# Shaping an antibody Fv against a GreA/GreB domain protein

The target is a bacterial protein containing the N-terminal domain of the GreA/GreB transcription elongation factors. Its binding site is helical, with methionines and tyrosines set among charged side chains.

Target sequence: MDKLKQEKVSMWKKKLQKLEEEYKGIMERRGEAMEMGDLRENNAYQTLTEDAETWRVRMGEVKKIIRDLEMEDNKVKS

Starting antibody Fv: VH: QVQLVQSGAEVKKPGASVKVSCKAFGYTFTSHNMHWVRQAPGQGLEWVGWINPKSGRTRYAQKFQGRVTMTRDTSISTAYMELSRLRSDDTAVYYCARSISPGLWGLDSWGQGTMVTVSS VL: DIQMTQSPSSVSASVGDRVTIACQASQYISLDLNWYQQRPGKAPQLLIYAALLLDSGVPSRFSGSGSGTDFTLTINSLQPEDFATYYCQQYDPSTSTFGGGTKLEIK

Backbone model:
């Protein structure tokens, strides 16, 4: 159980790391579009803004899964 | 590894100009925007502007438009900020700081700061 | 210009406490927000960029959340080195604004 739980937490943390790298890329491309000009009404900029929010939600879901697994350990300790 | 080294402290009279330098080490100078941020004694942080070292493109806070000029010399990996028509309320520590990338604007490396004192 | 309102302006806490610091933007800024720590007599240091991402080497007890106009920095299990001033920064290539700062003091 403890070994399997540690493997699950590790897998979810790797998934979170991948999501964070993808989010970083979305925000980088979005920021480059803003730096090059006033393109706030640009469709590509709006699409990247929507993608960034989608990734924020996905990262939040994975963070919750990790916290819940780690809280199960805290309940056992107390 | 990344280091930003700024020029020394300056004492100026009102009406003068000051030019602060910031030499970059340990990274490709042209791949990161350089920002300038100041902090008056006991006060918070205030953004002055940025320069893209590759293109030379700049943006300045509205408060500083017409008084600030940011330049760079890519051959020596050095950025400059010149502030003219100095007033006593320009007394501050002036920091250079690089952003993570042209599209990611977190300031991940800071110079040691340059104290500029404006007094009559 | 976008105004950034930080709250509280100061907070007293003990080692081991959980602290939250808030920033509110005067208009929608999506995820364009950074958090900085400044220890006395030192340059600021980046903690969090793009509202959510920890800078390299920043301890995992720091976290950022929020989007739009309301943002939070959370510090879990305060350490002695965390007693410092914290700034948020809205960032847009045409303008950038720092919050007024939150001083975190030892109780």
């Amino acid at each position: 159980m403890d070994k399997l739980k540690q493997e699950k937490v590790s897998m979810w943390k790797k998934k979170l790391q991948k999501l964070e790298e993808e989010y970083k890329g979305i925000m980088e491309r979005r920021g480059e579009a803003m730096e090059m000009g006033d393109l706030r009404e640009n469709n590509a900029y709006q699409t990247l803004t929507e993608d960034a929010e989608t990734w924020r939600v996905r990262m939040g879901e994975v963070k919750k899964i990790i916290r819940d697994l780690e809280m199960e350990d805290n309940k056992v300790k107390s | 590894q990344v280091q930003l080294v700024q020029s020394g402290a300056e004492v100026k009279k009102p009406g003068a100009s000051v030019k602060v330098s910031c030499k970059a080490f340990g990274y490709t100078f042209t791949s990161h925007n350089m920002h300038w941020v100041r902090q008056a004694p006991g006060q918070g942080l205030e953004w002055v502007g940025w320069i893209n070292p590759k293109s030379g493109r700049t943006r300045y806070a509205q408060k500083f438009q017409g008084r600030v000029t940011m330049t760079r010399d890519t051959s020596i990996s050095t950025a400059y900020m010149e502030l003219s028509r100095l007033r006593s309320d320009d007394t501050a520590v002036y920091y250079c700081a690089r952003s993570i990338s042209p599209g990611l604007w977190g300031l991940d490396s800071w110079g040691q700061g340059t104290m500029v004192t404006v007094s009559s | 210009d976008i105004q950034m309102t930080q709250s509280p302006s100061s907070v007293s806490a003990s080692v081991g406490d959980r602290v939250t610091i808030a920033c509110q933007a005067s208009q929608y800024i999506s995820l364009d927000l950074n958090w900085y720590q400044q220890r006395p007599g030192k340059a600021p240091q980046l903690l969090i960029y793009a509202a959510l991402l920890l800078d390299s080497g920043v301890p995992s007890r720091f976290s950022g959340s929020g989007s739009g106009t309301d943002f939070t920095l959370t510090i879990n299990s305060l350490q002695p080195e965390d007693f410092a001033t914290y700034y948020c920064q809205q960032y847009d290539p045409s303008t950038s604004t720092f919050g007024g700062g939150t001083k975190l003091e030892i109780k």

Residues are numbered sequentially along each chain, not by an antibody convention. All structures and shifts in binding are computed, and none is confirmed by measurement.

## 1. Heavy-chain L104->Q, light-chain L31->N and Y49->R

Should these changes be made, predicted recognition of the target deteriorates sharply. In the starting design, heavy-chain L104 in CDR-H3 lies against target K24, M27 and E28. Light-chain L31 in CDR-L1 covers target Y23, M27, A52 and R56, while framework Y49 meets target K24. The variant cannot be placed reliably. Lost nonpolar packing is a plausible cause, though no change is isolated. The starting design remains the current lead.

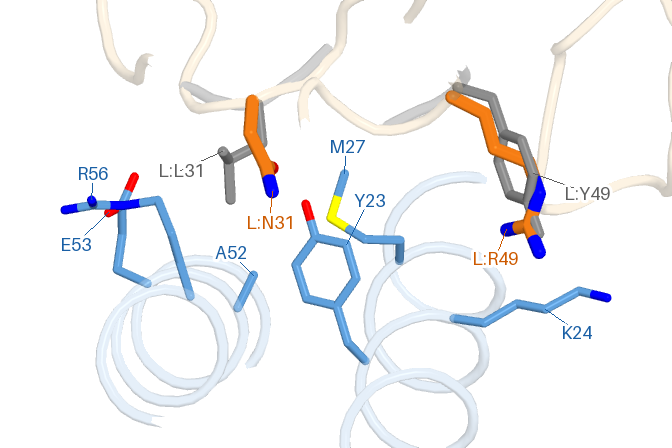
Light-chain L31->N and Y49->R are overlaid on the earlier pose near target Y23, K24 and M27, with old side chains gray, new ones orange and target residues blue. Throughout, dashed lines are the polar contacts of just the one model drawn; a bond that most other predictions lack is treated as absent in the text.

## 2. Heavy-chain S101->T and G103->I, light-chain Y49->W

Against the current lead, this variant is predicted to bind far more weakly. In the lead's CDR-H3, S101 hydrogen-bonds to target E28, and G103 skims target M27, E28, G31 and E32. No dependable pose emerges for the variant. Replacing glycine may crowd the helix, but either other change could contribute.

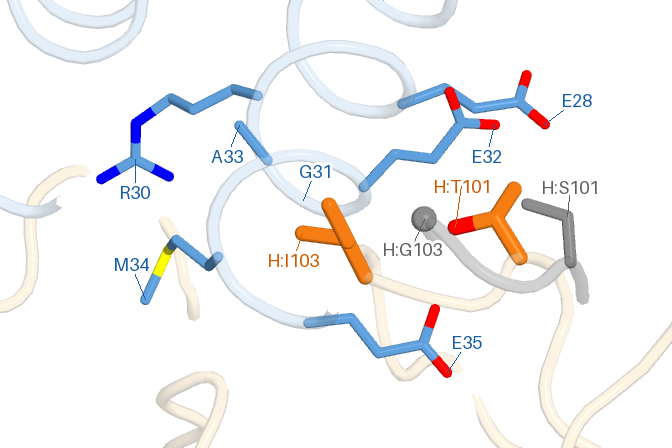
Heavy-chain G103->I and S101->T are overlaid on the earlier pose near target E28, G31 and E32.

## 3. Heavy-chain L104->I

With L104->I in place, the antibody is expected to bind worse. Leucine rests on target K24, M27 and E28, whereas the variant's placement is uncertain. Isoleucine is similarly hydrophobic but branches nearer the backbone, which suggests that shape matters here.

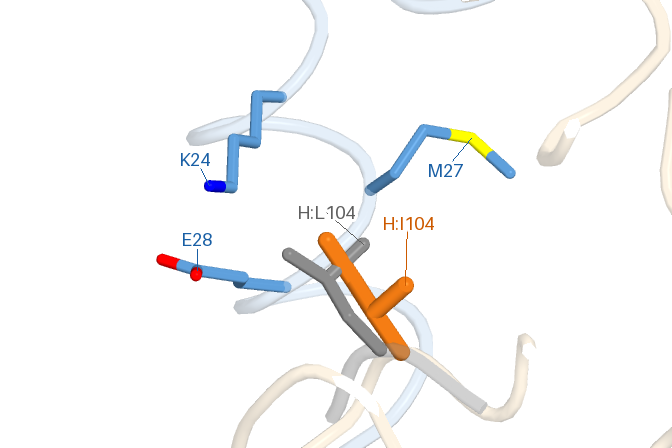
Heavy-chain L104->I is shown with target K24, M27 and E28.

## 4. Light-chain D92->Y

Should D92->Y be made, predicted recognition improves. This CDR-L3 aspartate touches target M34 and forms a salt bridge with target R40. Tyrosine gives up those contacts and settles against target Y45. Aromatic packing may be worth more than an ion pair that competes with water. The variant becomes the current lead.

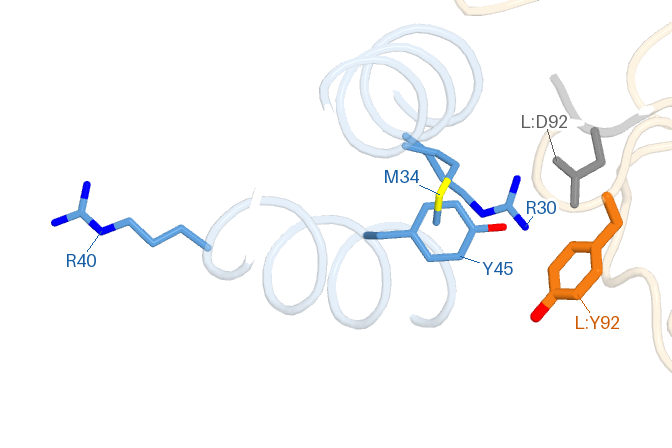
Light-chain D92->Y is shown with target M34, R40 and Y45.

## 5. Light-chain D32->I

Compared with the current lead, the D32->I variant has far weaker predicted binding. D32, in CDR-L1, forms a salt bridge with target R30. The variant has no trustworthy pose, but isoleucine cannot offer the arginine a countercharge, which probably contributes.

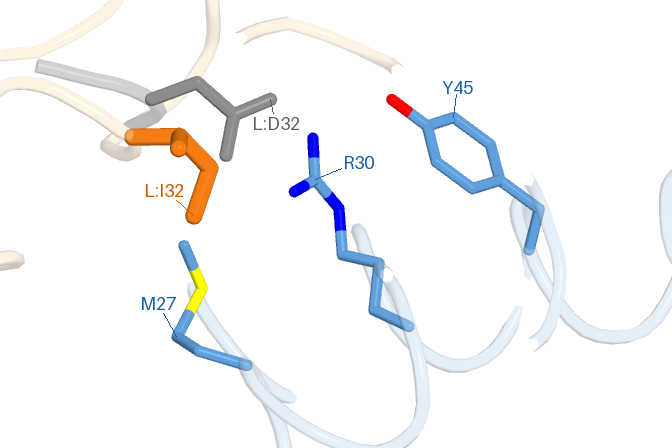
Light-chain D32->I is overlaid on the earlier pose near target M27, R30 and Y45.

## 6. Light-chain D32->L

With D32->L in place, modelled binding is much worse. Target R30 again loses its acidic partner, and the pose is again unresolved. Since leucine fares like isoleucine, the missing carboxylate is a likelier explanation than branching.

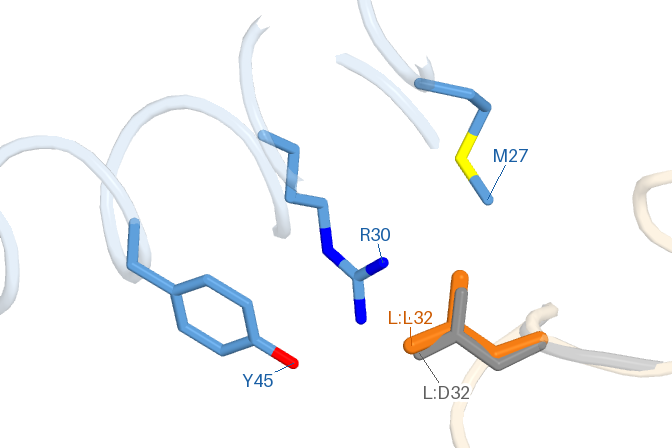
Light-chain D32->L is overlaid on the earlier pose near target M27, R30 and Y45.

## 7. Heavy-chain N33->H, light-chain L31->W and D32->Y

Should these changes be made, predicted recognition falls steeply. In the lead, heavy-chain N33 in CDR-H1 only grazes target E35. The light-chain changes put a large ring where L31 fits against target Y23 and M27, and remove the charge facing target R30. Either could be costly, but the variant has no reliable pose and the effects cannot be separated.

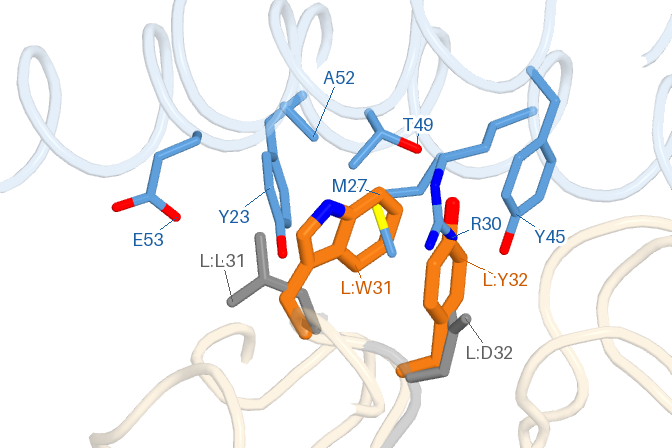
Light-chain L31->W and D32->Y are overlaid on the earlier pose near target Y23, M27 and R30.

## 8. Light-chain A50->F

Relative to the current lead, the A50->F variant is predicted to bind more weakly. This CDR-L2 alanine nestles against target Y23 and M27, and its backbone hydrogen-bonds to that tyrosine. The variant adopts a different pose, with phenylalanine against target W12, V62 and I65. The original site probably lacks room for the ring.

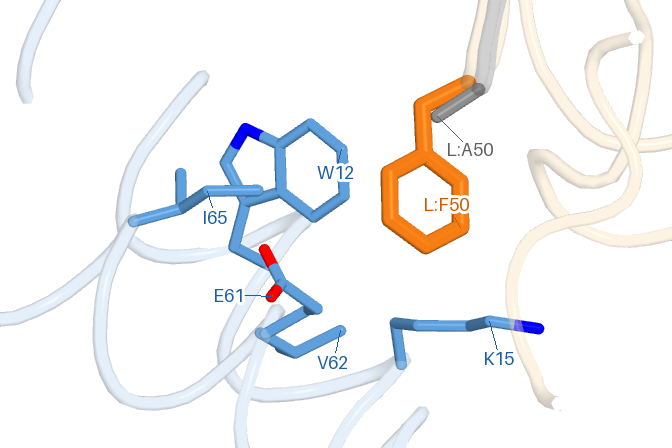
Light-chain A50->F is shown near target W12, V62 and I65, with the old binder overlaid on the new pose.

## 9. Heavy-chain W50->K and L104->K, light-chain Y92->V

With these changes in place, expected binding is about the same. Heavy-chain W50 in CDR-H2 leans on target E35, which lysine scarcely reaches. Heavy-chain K104 still meets target E28 but brings a like charge near target K24. Light-chain V92 loses the packing on target Y45.

Elsewhere, light-chain Y49 leaves target K24, while light-chain S67 gains a hydrogen bond to target R56. Gains and losses may cancel, and the changes are not kept.

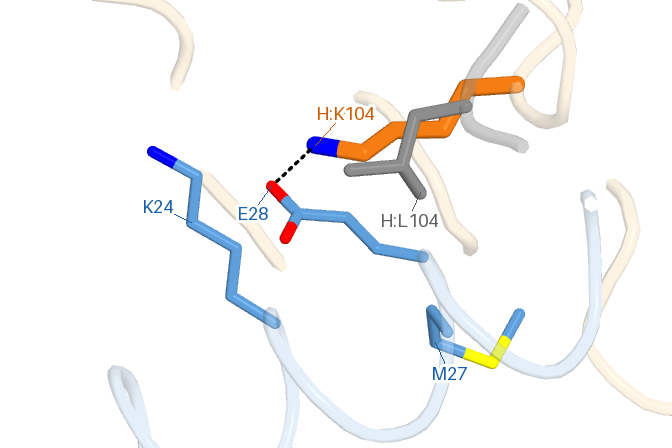
Heavy-chain L104->K is shown with target K24, M27 and E28.

## 10. Light-chain Y49->D

Should Y49->D be made, predicted recognition deteriorates. The framework tyrosine lies against target K24. Aspartate could in principle pair with that lysine, yet it makes no lasting contact, and new packing between light-chain L31 and target E53 apparently does not compensate. An opposite charge nearby does not guarantee a salt bridge.

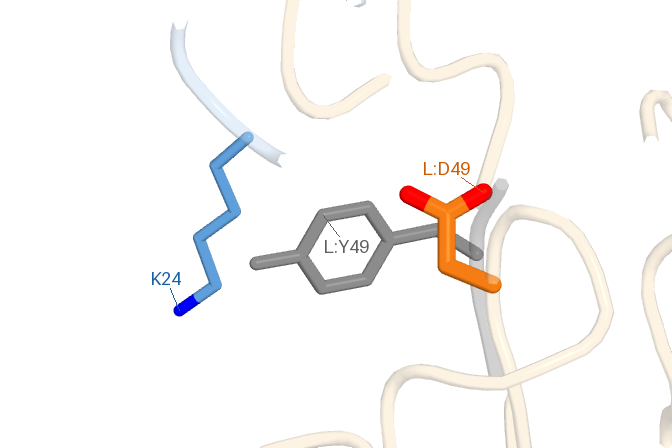
Light-chain Y49->D is shown with target K24.

## 11. Heavy-chain S31->D and R57->K, light-chain Y28->F

Against the current lead, this variant is predicted to bind more tightly. Heavy-chain R57 in CDR-H2 only brushes target E35 and M36, whereas lysine donates a hydrogen bond to the backbone of target E35. Heavy-chain position 31 in CDR-H1 has no stable contact before or after, and light-chain position 28 in CDR-L1 loses a faint one with target T49. The new bond is a plausible explanation, but it is not tested alone. All three changes enter the current lead.

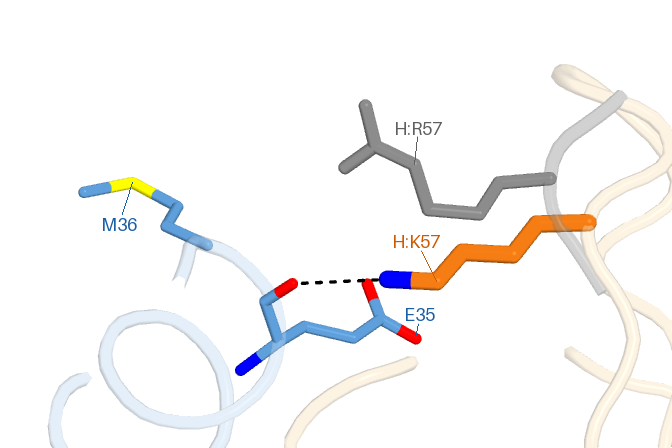
Heavy-chain R57->K is shown with target E35 and M36.

## 12. Light-chain L53->F, Y92->F and P93->I

With these changes in place, the antibody is expected to bind far worse. In CDR-L2, F53 keeps leucine's contacts with target E20 and Y23 but loses target K24. In CDR-L3, position 92 moves from glancing contact with target R30 and Y45 onto target T49. Position 93 trades packing on target M34 for a backbone hydrogen bond to target Y45.

The pose shifts. The heavy chain gains packing on target G31 and M34, but heavy-chain L104 leaves target E28, and light-chain S30 and L31 lose target R30 and M27, respectively. The new contacts seem a poor exchange.

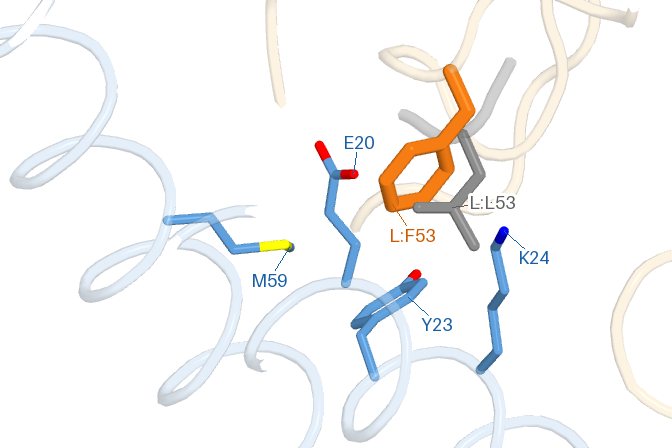
Light-chain L53->F is shown with target E20, Y23, K24 and M59.

## 13. Light-chain S96->H

Should S96->H be made, predicted recognition improves. Neither residue at this CDR-L3 position holds a contact with the target, so the effect is probably indirect. Heavy-chain W105 gains a hydrogen bond to the backbone of target G31, and light-chain Y91 settles on target M34. Light-chain Y49 and P93 loosen from target K24 and M34, respectively. Histidine may reposition the neighboring loops. This variant becomes the current lead.

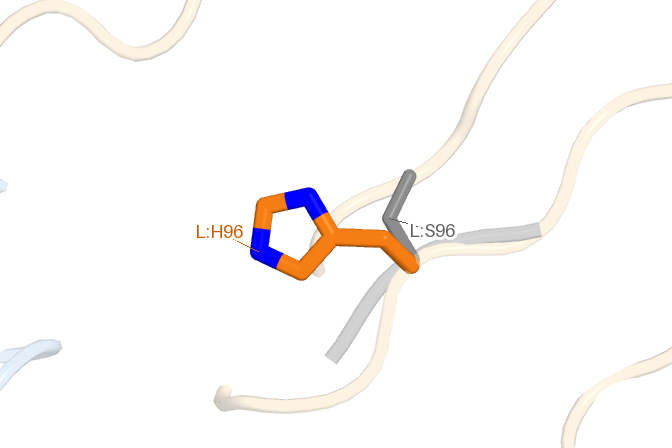
Light-chain S96->H is shown with no target residue close enough to draw.

## 14. Light-chain D32->Q

Beside the current lead, the D32->Q variant has much weaker computed binding. Aspartate pairs with target R30 and also touches target M34. Glutamine lies against target R30 and hydrogen-bonds to it and to target Y45, but carries no charge. Light-chain Y49 regains target K24, while light-chain S67 loses its bond to target R56. Neutral hydrogen bonds appear unable to replace this salt bridge.

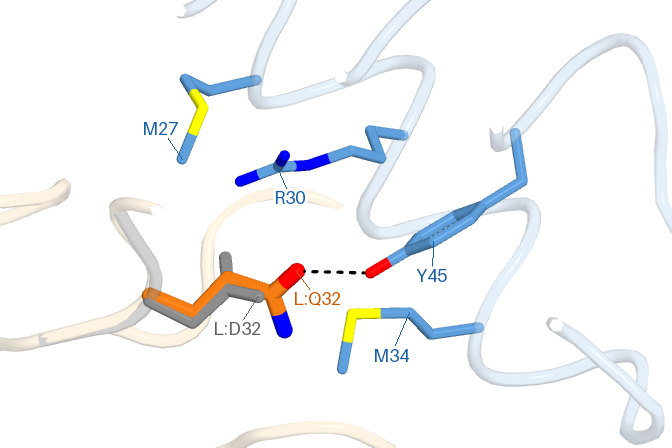
Light-chain D32->Q is shown with target R30, M34 and Y45.

## 15. Light-chain Y49->A

With Y49->A in place, modelled binding is far worse. The tyrosine now only grazes target K24, so losing that contact hardly explains the result. However, heavy-chain W105 also loses its bond to target G31, and light-chain L31 and Y91 lose target M27 and M34, respectively. The ring may brace the binding loops.

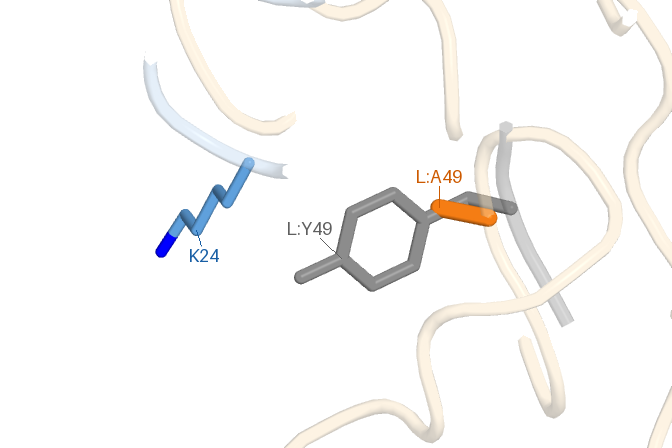
Light-chain Y49->A is shown with target K24.

## 16. Heavy-chain N33->F, G103->R and L104->I

Should these changes be made, predicted recognition deteriorates greatly. Heavy-chain F33 and R103 turn marginal contacts into packing, the first on target E35 and the second on target G31 and E32. Heavy-chain I104 keeps leucine's partners. Yet heavy-chain W50 leaves target E35, and heavy-chain S101 and W105 lose their hydrogen bonds to target E28 and G31. The added bulk may displace more useful interactions.

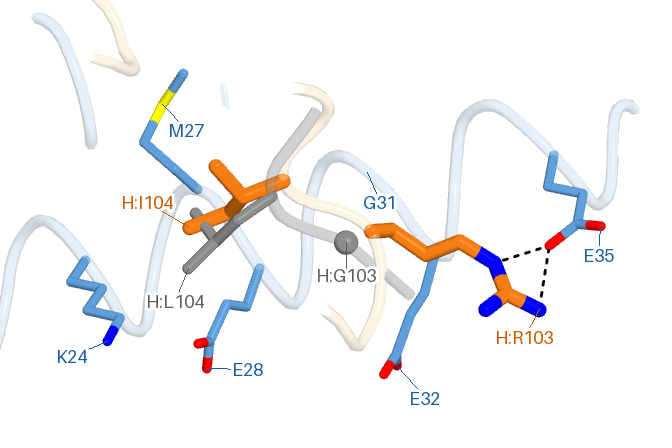
Heavy-chain G103->R and L104->I are shown with target K24, M27, E28, G31 and E32.

## 17. Light-chain P93->V

Against the current lead, the P93->V variant is predicted to bind far more weakly. Proline lightly touches target M34 and Y45, while valine just reaches target R40. Farther away, heavy-chain W50 loses target E35, heavy-chain W105 loses its bond to target G31, and light-chain L31 loses target M27. Proline restricts the backbone and may hold CDR-L3 in a shape that supports these contacts.

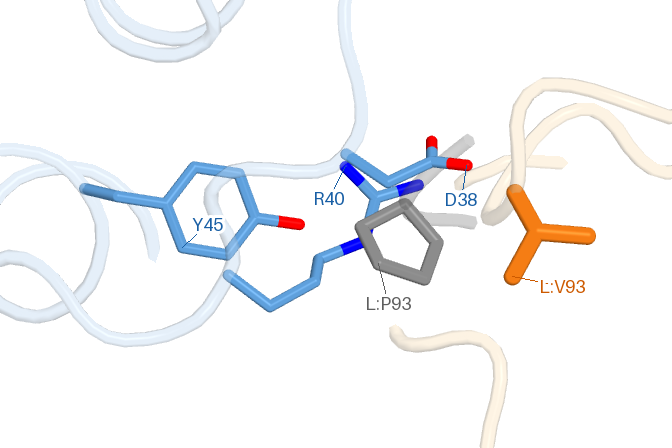
Light-chain P93->V is shown with target D38, R40 and Y45.

## 18. Light-chain D32->Y

With D32->Y in place, expected binding is much worse. Tyrosine spreads over target M27, R30 and M34, replacing the salt bridge to the arginine with a hydrogen bond. Light-chain Y49 and Y92 gain packing on target K24 and M34, but heavy-chain W105 and light-chain S67 lose their bonds to target G31 and R56. Extra packing apparently cannot make up for the charge.

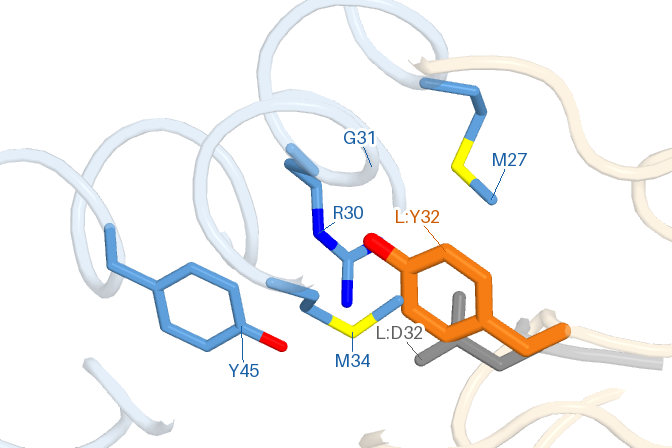
Light-chain D32->Y is shown with target M27, R30 and M34.

## What the target wants from a binder

The best design is variant 13, which is predicted to bind far better than the start and has a confidently modelled interface. It carries heavy-chain S31->D and R57->K with light-chain Y28->F, D92->Y and S96->H.

Final design: VH: QVQLVQSGAEVKKPGASVKVSCKAFGYTFTDHNMHWVRQAPGQGLEWVGWINPKSGKTRYAQKFQGRVTMTRDTSISTAYMELSRLRSDDTAVYYCARSISPGLWGLDSWGQGTMVTVSS VL: DIQMTQSPSSVSASVGDRVTIACQASQFISLDLNWYQQRPGKAPQLLIYAALLLDSGVPSRFSGSGSGTDFTLTINSLQPEDFATYYCQQYYPSTHTFGGGTKLEIK

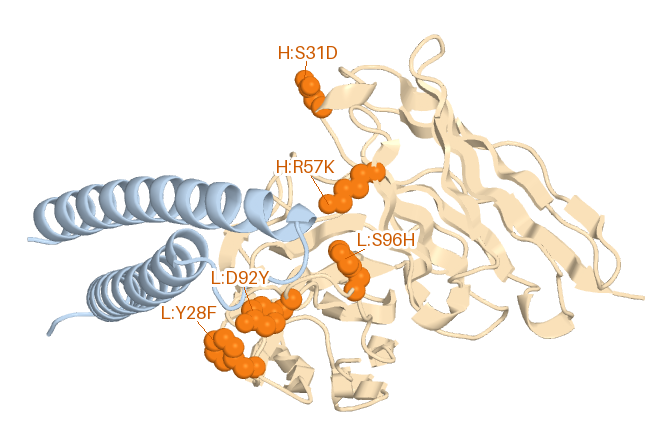
The final complex shows the target in pale blue and the binder in pale orange, with side chains that differ from the start as orange spheres.

The predictions most clearly favor a negative charge facing target R30, supplied by light-chain D32. Aliphatic, amide and aromatic replacements all fare much worse. Around target Y23, K24 and M27, they favor a small light-chain A50 and leucines at light-chain 31 and 53 and heavy-chain 104. The light-chain leucines are changed only in combinations, however, and one combination tolerates heavy-chain K104.

Farther along the helix, the favored design offers aromatic packing and hydrogen bond donors. Light-chain Y91 and heavy-chain W105 and W50 cover target M34 and E35. Heavy-chain S101 and N52 bond to target E28 and E35, while heavy-chain W105, K57 and R59 reach the target backbone. On the other flank, light-chain L52 rests on target Y23 and R56, and light-chain S67 bonds to target E53 and R56.

The predictions also favor light-chain Y49, Y92, P93 and H96, although these end with little direct contact and may serve as support. They argue against trimming light-chain Y49, replacing light-chain P93, or adding bulk at light-chain A50 and probably heavy-chain G103, even where a larger side chain makes new contacts of its own.